# A minibinder at the surface of an inositol-phosphate phosphatase

The starting design was a 64-residue helical minibinder lying across several strands of an inositol-phosphate phosphatase from a Betaproteobacteria bacterium. All structures and binding outcomes described here were computed, not measured.

Target sequence: MASITSRYIVAQKIARKAGELAHDFFIRRRSLAIEAKGAQNYVTQADRTVEQLIFDELRREFPSDALLGEESASSFTASEDRVWVIDPVDGTHNFLRGARYYCVSIAYVEKGRREIGVVFDPEHDELFHAR

Starting design: MSKEEKLELALLIAYAVIGEAAGVSPKEIEKILFSSDAFEKFKEKLKEIAKKNPEYQKLFTKRR

Structure prediction before any mutation:
């Protein structure tokens, strides 16, 4: 069974990788001059893609852990011992209007205890983390 | 649980873990979460604490 320390190290790595992908979407949105009608669809695509990256990485590293996010809402139960809670693009309002204040959030809960928090700001390359 | 509630939960948990490690009160974390610029205020608070107390530099990393 993977340790809290192993989860903490991997969560930071995944948050950076996810944030770099989110940043790529952000840069492309601005350079493409996407119209307002297409902006929401583009942001939705970015959110799903970043979430899928995080899920794939967490599932690969910790196959026994539960994942709570947009795509996995249907199977979550309060009795899960080890749960990851993901917000792939926090601050979507700022993302939509091109503001440089958005982040990736990854949290880990074990047996009801909040054990890990990671927040990555890809625009400023700042990773905030604790266990 | 709705999509919106799940996203709020992720924010709450991550900010709570990091804020607690930095010695930020639960009330102040809650105040930050309810603000319209929560992420900006969260970063400013952590950087302020780390500036005054170098031991809290371990809570964030900047590589570039």
């Amino acid at each position: 069974m993977a340790s809290i320390t192993s989860r903490y190290i991997v969560a930071q790595k995944i948050a950076r990788k996810a944030g770099e992908l989110a940043h790529d979407f952000f840069i492309r949105r601005r350079s493409l001059a996407i119209e307002a009608k297409g902006a929401q669809n583009y942001v939705t695509q970015a959110d799903r893609t970043v979430e899928q990256l995080i899920f794939d990485e967490l599932r690969r590293e910790f196959p026994s852990d539960a994942l709570l996010g947009e795509e996995s809402a249907s199977s979550f139960t309060a009795s899960e011992d080890r749960v990851w809670v993901i917000d792939p693009v926090d601050g979507t309002h700022n993302f939509l209007r091109g503001a440089r204040y958005y982040c990736v959030s990854i949290a880990y809960v074990e047996k009801g205890r909040r054990e890990i928090g990671v927040v990555f700001d890809p625009e400023h390359d700042e990773l905030f983390h604790a266990r | 649980m709705s999509k919106e509630e799940k996203l709020e939960l992720a924010l709450l948990i991550a900010y709570a873990v990091i804020g607690e490690a930095a010695g930020v009160s639960p009330k102040e974390i809650e105040k930050i979460l309810f603000s319209s610029d929560a992420f900006e205020k969260f970063k400013e608070k952590l950087k302020e604490i780390a500036k005054k107390n170098p031991e809290y530099q371990k809570l964030f990393t900047k590589r570039r």

Binder helix 1 laid Ile13, Val17 and Ile18 on the largely nonpolar strands. Helix 3 placed Phe39 against target Tyr101 and Lys43 beside the target's acidic Asp121 and Glu126. Helix 4 and the tail formed backbone hydrogen bonds with target Leu127 and His129. This was the first working design; every substitution below is in the binder.

## The strand face and its acidic borders

The first design combined A10R and F39K. Ala10 had touched target Val85, Ile86 and Asp87, and Phe39 the patch around target Tyr101 and Val119. It scored about level with the working design and was set aside. Arg10 hydrogen-bonded to the backbone of target Ala73, and Lys39 formed a salt bridge with target Asp90, so polar gains may have offset lost packing.

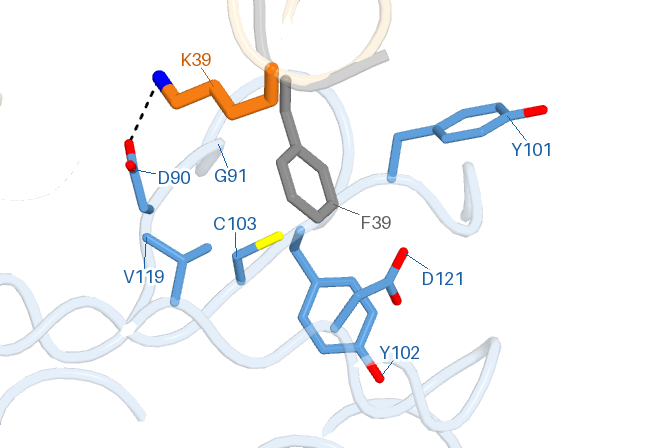
F39K near target Asp90, Tyr101 and Val119, with the old side chain gray, the new one orange and target residues blue. The close-ups each come from a single predicted structure, whose polar contacts are dashed; the text goes by what most predictions agree on, which may be fewer bonds.

Next came L11I, K43R and K47E. Leu11 had touched target Asp90, while both lysines paired with target Glu126, and Lys43 also with Asp121. The predicted effect was negative. Ile11 and Arg43 kept their partners, but Glu47 put a negative charge beside target Glu126, making repulsion the likeliest cause.

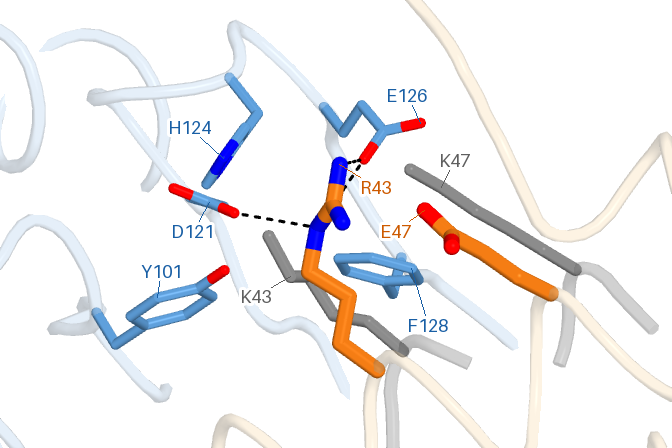
K43R and K47E beside target Asp121, His124 and Glu126.

A14Y and A16Q enlarged two alanines that had only grazed the target, Ala14 around Ala107 and Ala16 at Arg114. This design scored below the working design. Tyr14 hydrogen-bonded to target Asp87 and Gln16 to target Arg114, but binder Lys6, Leu7 and Leu11 each lost a contact. The bulky ring may have displaced the helix.

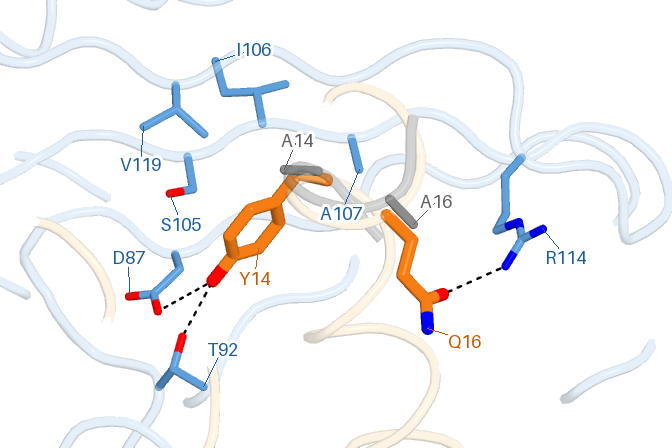
A14Y and A16Q with target Asp87, Ala107 and Arg114.

I18V, K43I and K58Y were tried together. Ile18 had nestled among target Gly117 to Val119 and Phe128 to Ala130, Lys43 had bridged the acidic pair, and Lys58 had made a backbone hydrogen bond to target His129. Binding was predicted to be far weaker. No reliable pose emerged, so blaming the removal of Lys43's charge is conjecture.

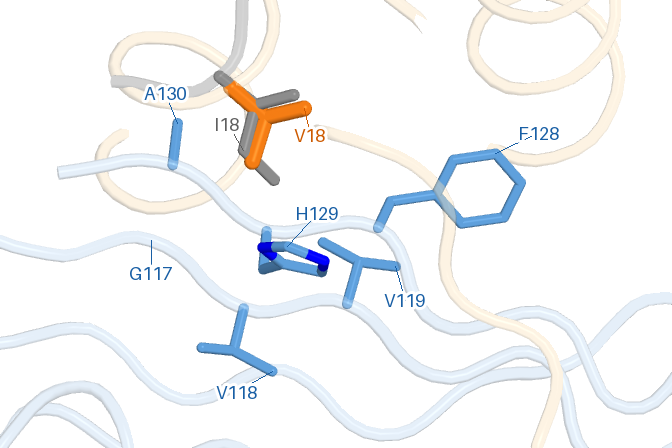
The I18V site with target Val118, Val119 and Phe128.

Another design joined I18V to K6R and T61I. Lys6 had rested on target Leu68 and Ala73, and Thr61 had hydrogen-bonded to target Leu127 and His129. The predicted effect was neutral, and nothing was kept. Arg6 paired with target Glu51, Val18 reached less of the strands, and Ile61 retained only the backbone bond to Leu127. Valine thus seemed tolerable, pointing to K43I or K58Y in the preceding design.

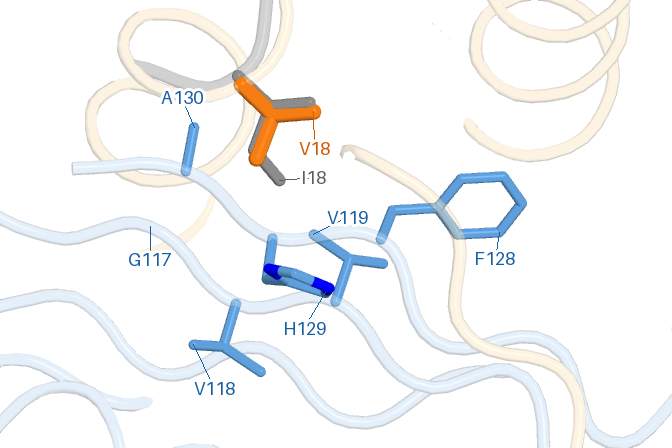
I18V beside target Gly117, Phe128 and His129.

K6L with I18V again changed the residues lying on target Leu68 and around target Val119. It scored on a par with the working design, which stayed. Leu6 spread onto target Gly69 and Glu70. Val18 lost target Val118 and Val119, but binder Phe42 reached Val119, perhaps compensating.

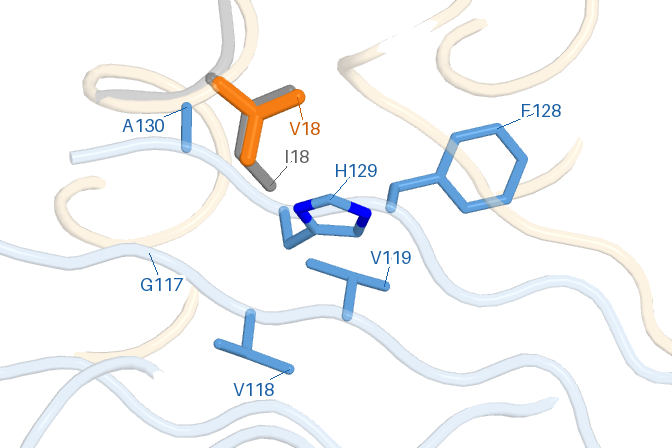
I18V among target Gly117, Val119 and Ala130.

## The strand edge and the Arg114 flank

A16I, K58H and R63N followed. Ala16 had brushed target Arg114, while Lys58 and Arg63 made backbone hydrogen bonds to target His129 and Asp125. Predicted to bind more tightly, this became the working design. Both bonds survived, Ile16 lay against Arg114, and binder Ala14 settled onto target Ala107. Covering the nonpolar stem of Arg114 plausibly helped, though no substitution was tested alone.

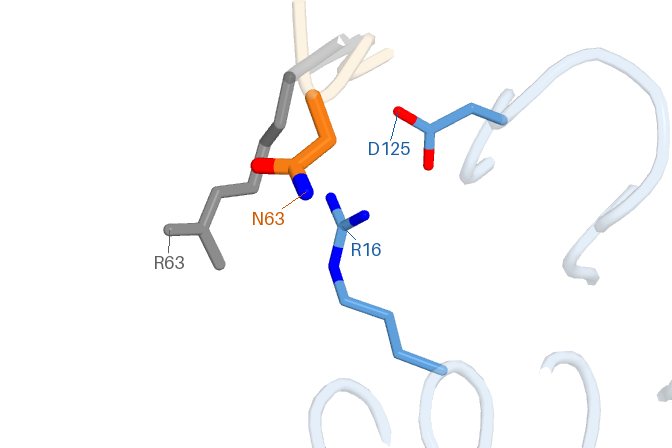
R63N with target Arg16 and Asp125.

On that background came I18L, F60L and K62T. Ile18 had spanned the strands, Phe60 had leaned on target Glu126 and Phe128, and Lys62 had bonded to target His124 and Glu126. The design scored far below the working design. Leu60 kept its partners, but Leu18 lost target Gly117 and Val118, and Thr62 hardly reached the target. Either loss could have mattered.

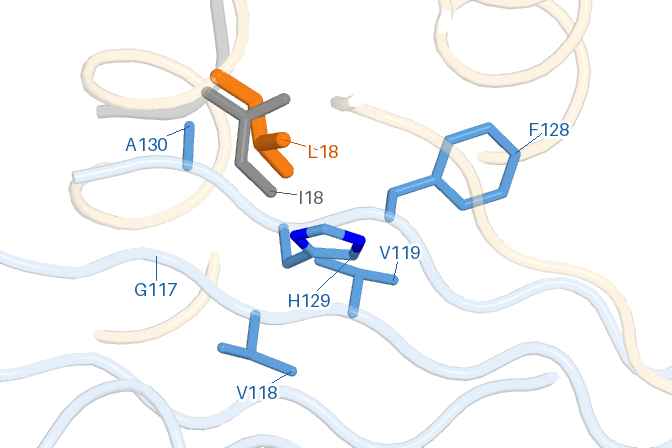
I18L among target Gly117, Val118 and Phe128.

F60L was then paired with K51R. Phe60 had touched target Glu126 and Phe128; Lys51 had no lasting target contact. The predicted effect was positive, and both substitutions were carried forward. Leu60 held the same partners and Arg51 remained off the interface, while binder Phe39 gained target Tyr102 and binder Lys47 gained target Phe128. The substituted residues' own contacts did not explain the gain.

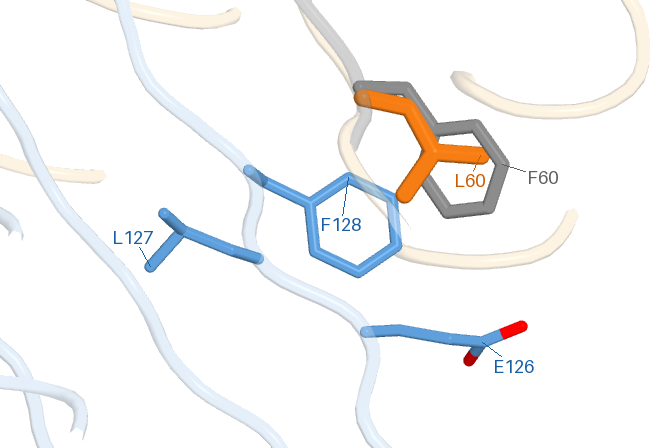
F60L beside target Glu126, Leu127 and Phe128.

L12K and T61I replaced a leucine without a steady partner and the threonine bonded to target Leu127 and His129. The result was predicted to bind more weakly. Lys12 paired with target Asp90, and Ile61 traded the His129 hydrogen bond for packing. Because T61I had appeared in a neutral design, Lys12 may have shifted helix 1, whose Ala14 and Tyr15 both lost contacts.

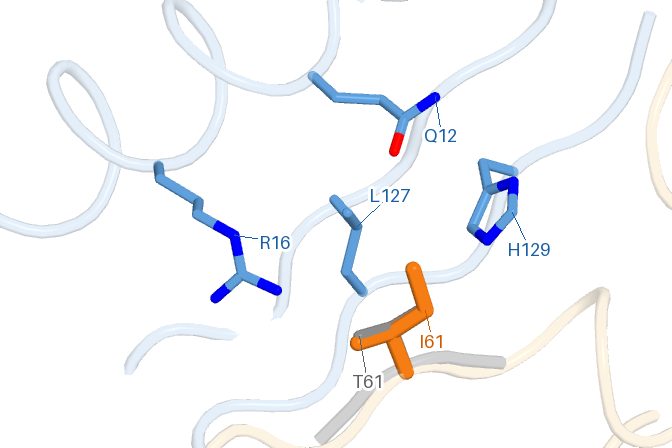
T61I with target Leu127 and His129.

## The central strands and the Tyr101 loop

I13A and I18L altered two isoleucines: Ile13 on target Ala107, Val109 and Arg114, and Ile18 on the strands around target Val119. This design scored below the working design. Ala13 retained only Arg114, and Leu18 again missed target Gly117 and Val118. Both changes probably left the nonpolar surface less well covered.

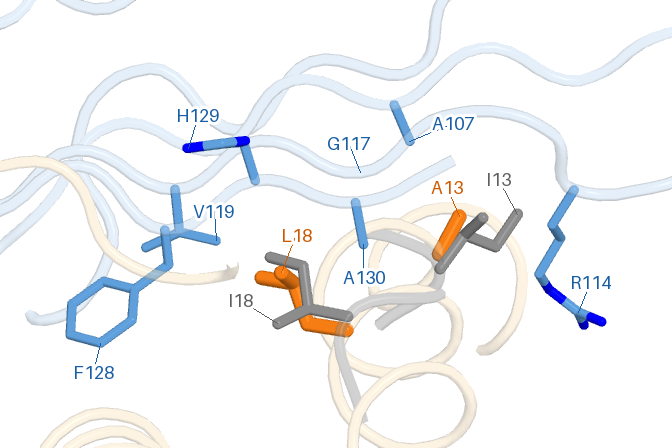
I13A and I18L with target Ala107, Arg114, Gly117 and Val119.

A14E came with K62R. Ala14 had sat against target Ala107 and Gly117, and Lys62 had paired with target Glu126. The predicted effect was negative. Arg62 preserved the salt bridge. Glu14 hydrogen-bonded to target Ser105 but lay near target Asp90, so burying a charge close to another acid was the likely cost.

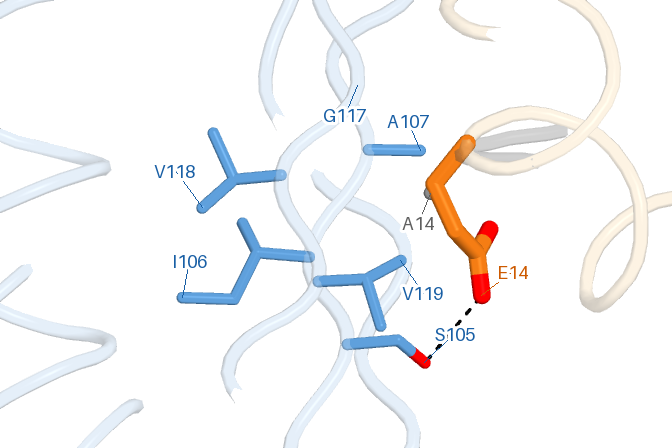
A14E among target Ser105, Ala107 and Val119.

F39R and H58N changed the ring lying on target Tyr101, Tyr102 and Cys103 and the histidine bonded to target His129. The design was predicted to bind far more weakly. Asn58 kept the backbone bond, while Arg39 left the patch for target Asp90 and helix 1 contacts shifted. Lost packing may have contributed, but F39K had moved similarly in a neutral design, so the particular side chain or its accompanying substitutions presumably mattered too.

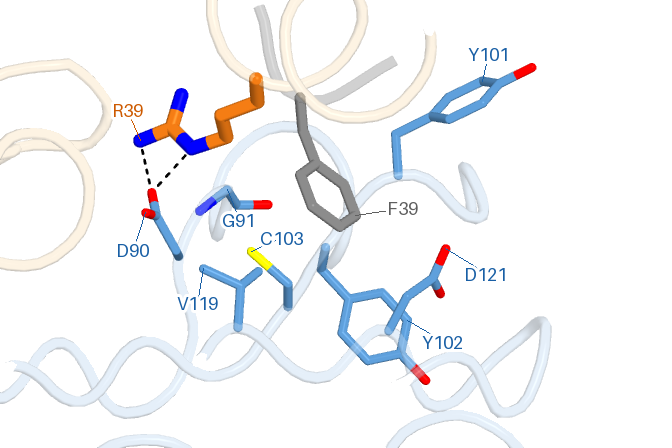
F39R near target Asp90, Tyr101 and Cys103.

A14F and K62R revisited the alanine on target Ala107 and Gly117 and the lysine on target Glu126. The predicted effect was strongly negative. The binder could not be placed with confidence, leaving no contacts to inspect. Together with the tyrosine and glutamate results, this suggested too little room at position 14.

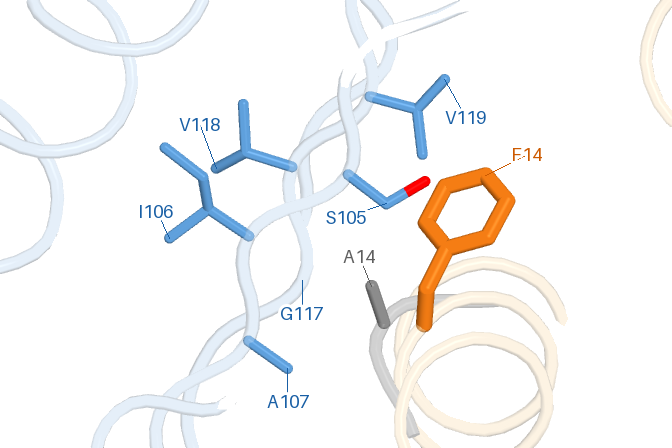
The A14F site with target Ala107, Gly117 and Val119.

## Around the rim: His129, Glu70 and Asp90 of the target

L59F and L60V changed neighbors. Leu59 had paired its backbone with target His129 and touched Ala130, while Leu60 rested on target Glu126 and Phe128. The design scored below the working design. Phe59 made only glancing contact, and Val60 kept just Phe128. Losing the backbone pairing was a likely cause.

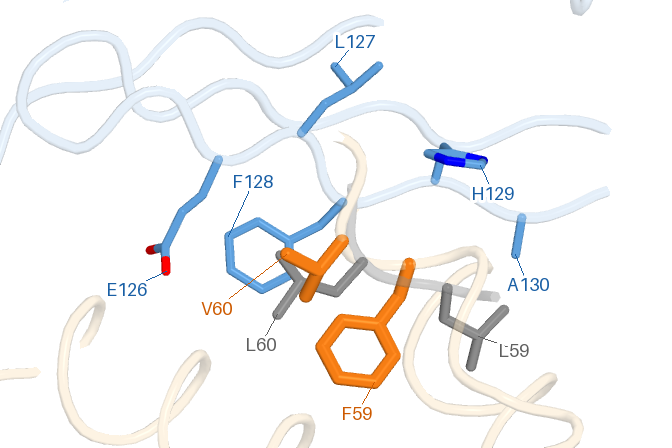
L59F and L60V along target Glu126 to Ala130.

L7Y and A14G replaced a leucine on target Ala73 and the alanine on target Ala107 and Gly117. Predicted binding was essentially unchanged, and neither was adopted. Tyr7 hydrogen-bonded to the backbones of target Glu70 and Ile86, whereas Gly14 only skimmed the strands. A gain and a loss may have cancelled.

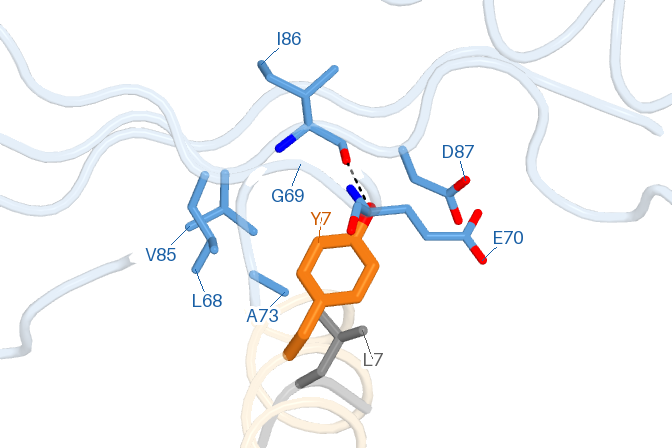
L7Y with target Glu70, Ala73 and Ile86.

Y15W was combined with D37G. Tyr15 had hydrogen-bonded to target Asp90 and touched Ser105 and Val119; Asp37 had no stable target partner. Weaker binding was predicted. Trp15 touched target Val119 and Phe128 but lost the Asp90 bond. The missing hydroxyl may have mattered, or glycine may have loosened the binder's loop.

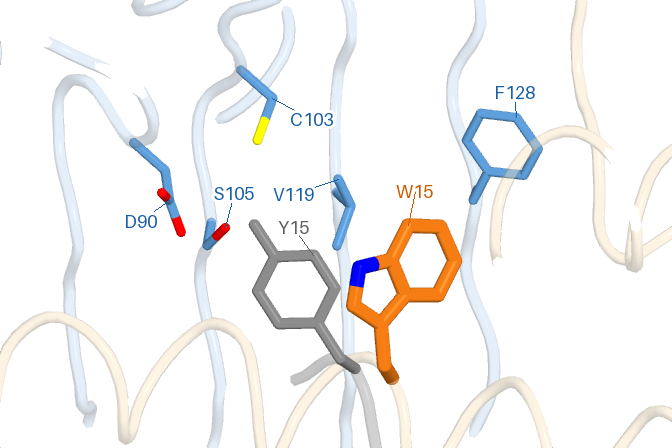
Y15W near target Asp90, Val119 and Phe128.

G19L and K62T changed a glycine with no consistent target contact and the lysine paired with target Glu126. The design scored above the working design and replaced it. Thr62 touched Glu126 without a salt bridge, and binder Lys43 lost its own bridge there. Leu19 stayed off the target, but binder Ile18 and Phe42 gained packing. Leucine favors helices more than glycine does and may have steadied helix 1, though its effect was not isolated.

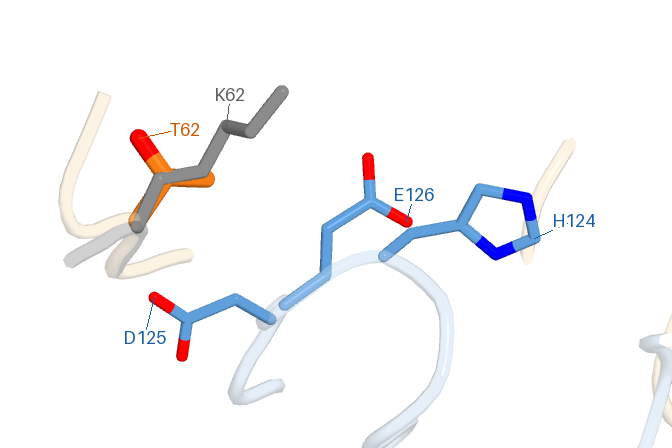
K62T beside target His124, Asp125 and Glu126.

## The whole interface

The best design carried A16I, G19L, K51R, K58H, F60L, K62T and R63N. It scored far above the start, with a confidently predicted interface.

Final design: MSKEEKLELALLIAYIVILEAAGVSPKEIEKILFSSDAFEKFKEKLKEIARKNPEYQHLLTTNR

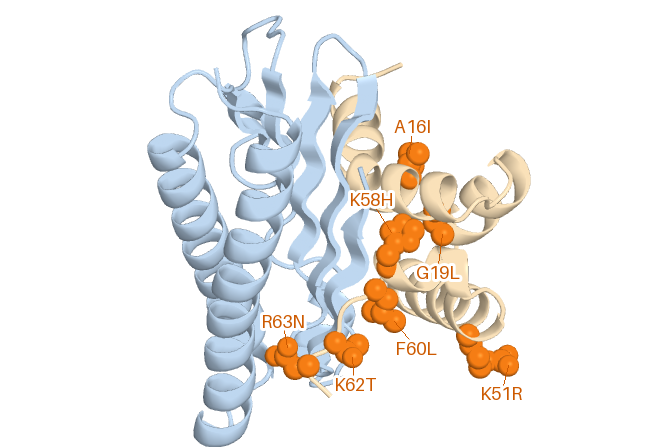
The final complex, with the target pale blue, the binder pale orange and side chains that differ from the start as orange spheres.

The predictions favored a closely fitting nonpolar helix across the target's strands: binder Ile13, Val17 and Ile18 around a small residue at 14, with Ile16 on target Arg114 and Tyr15 bonded to target Asp90. On helix 3, they favored keeping Phe39 at the target's Tyr101 loop and positive charges at 43 and 47 facing target Asp121 and Glu126. Binder Leu59 and Thr61 supplied backbone pairing with target His129 and Leu127, while positions 62 and 63 needed no charge.

Designs scored lower when they carried a large or acidic residue at binder position 14, alanine at 13, leucine at 18, tryptophan at 15, arginine at 39, glutamate at 47 or phenylalanine at 59. Since substitutions always came in groups, each preference is an inference. Overall, the predictions favored preserving snug packing and backbone pairing over adding salt bridges at their expense.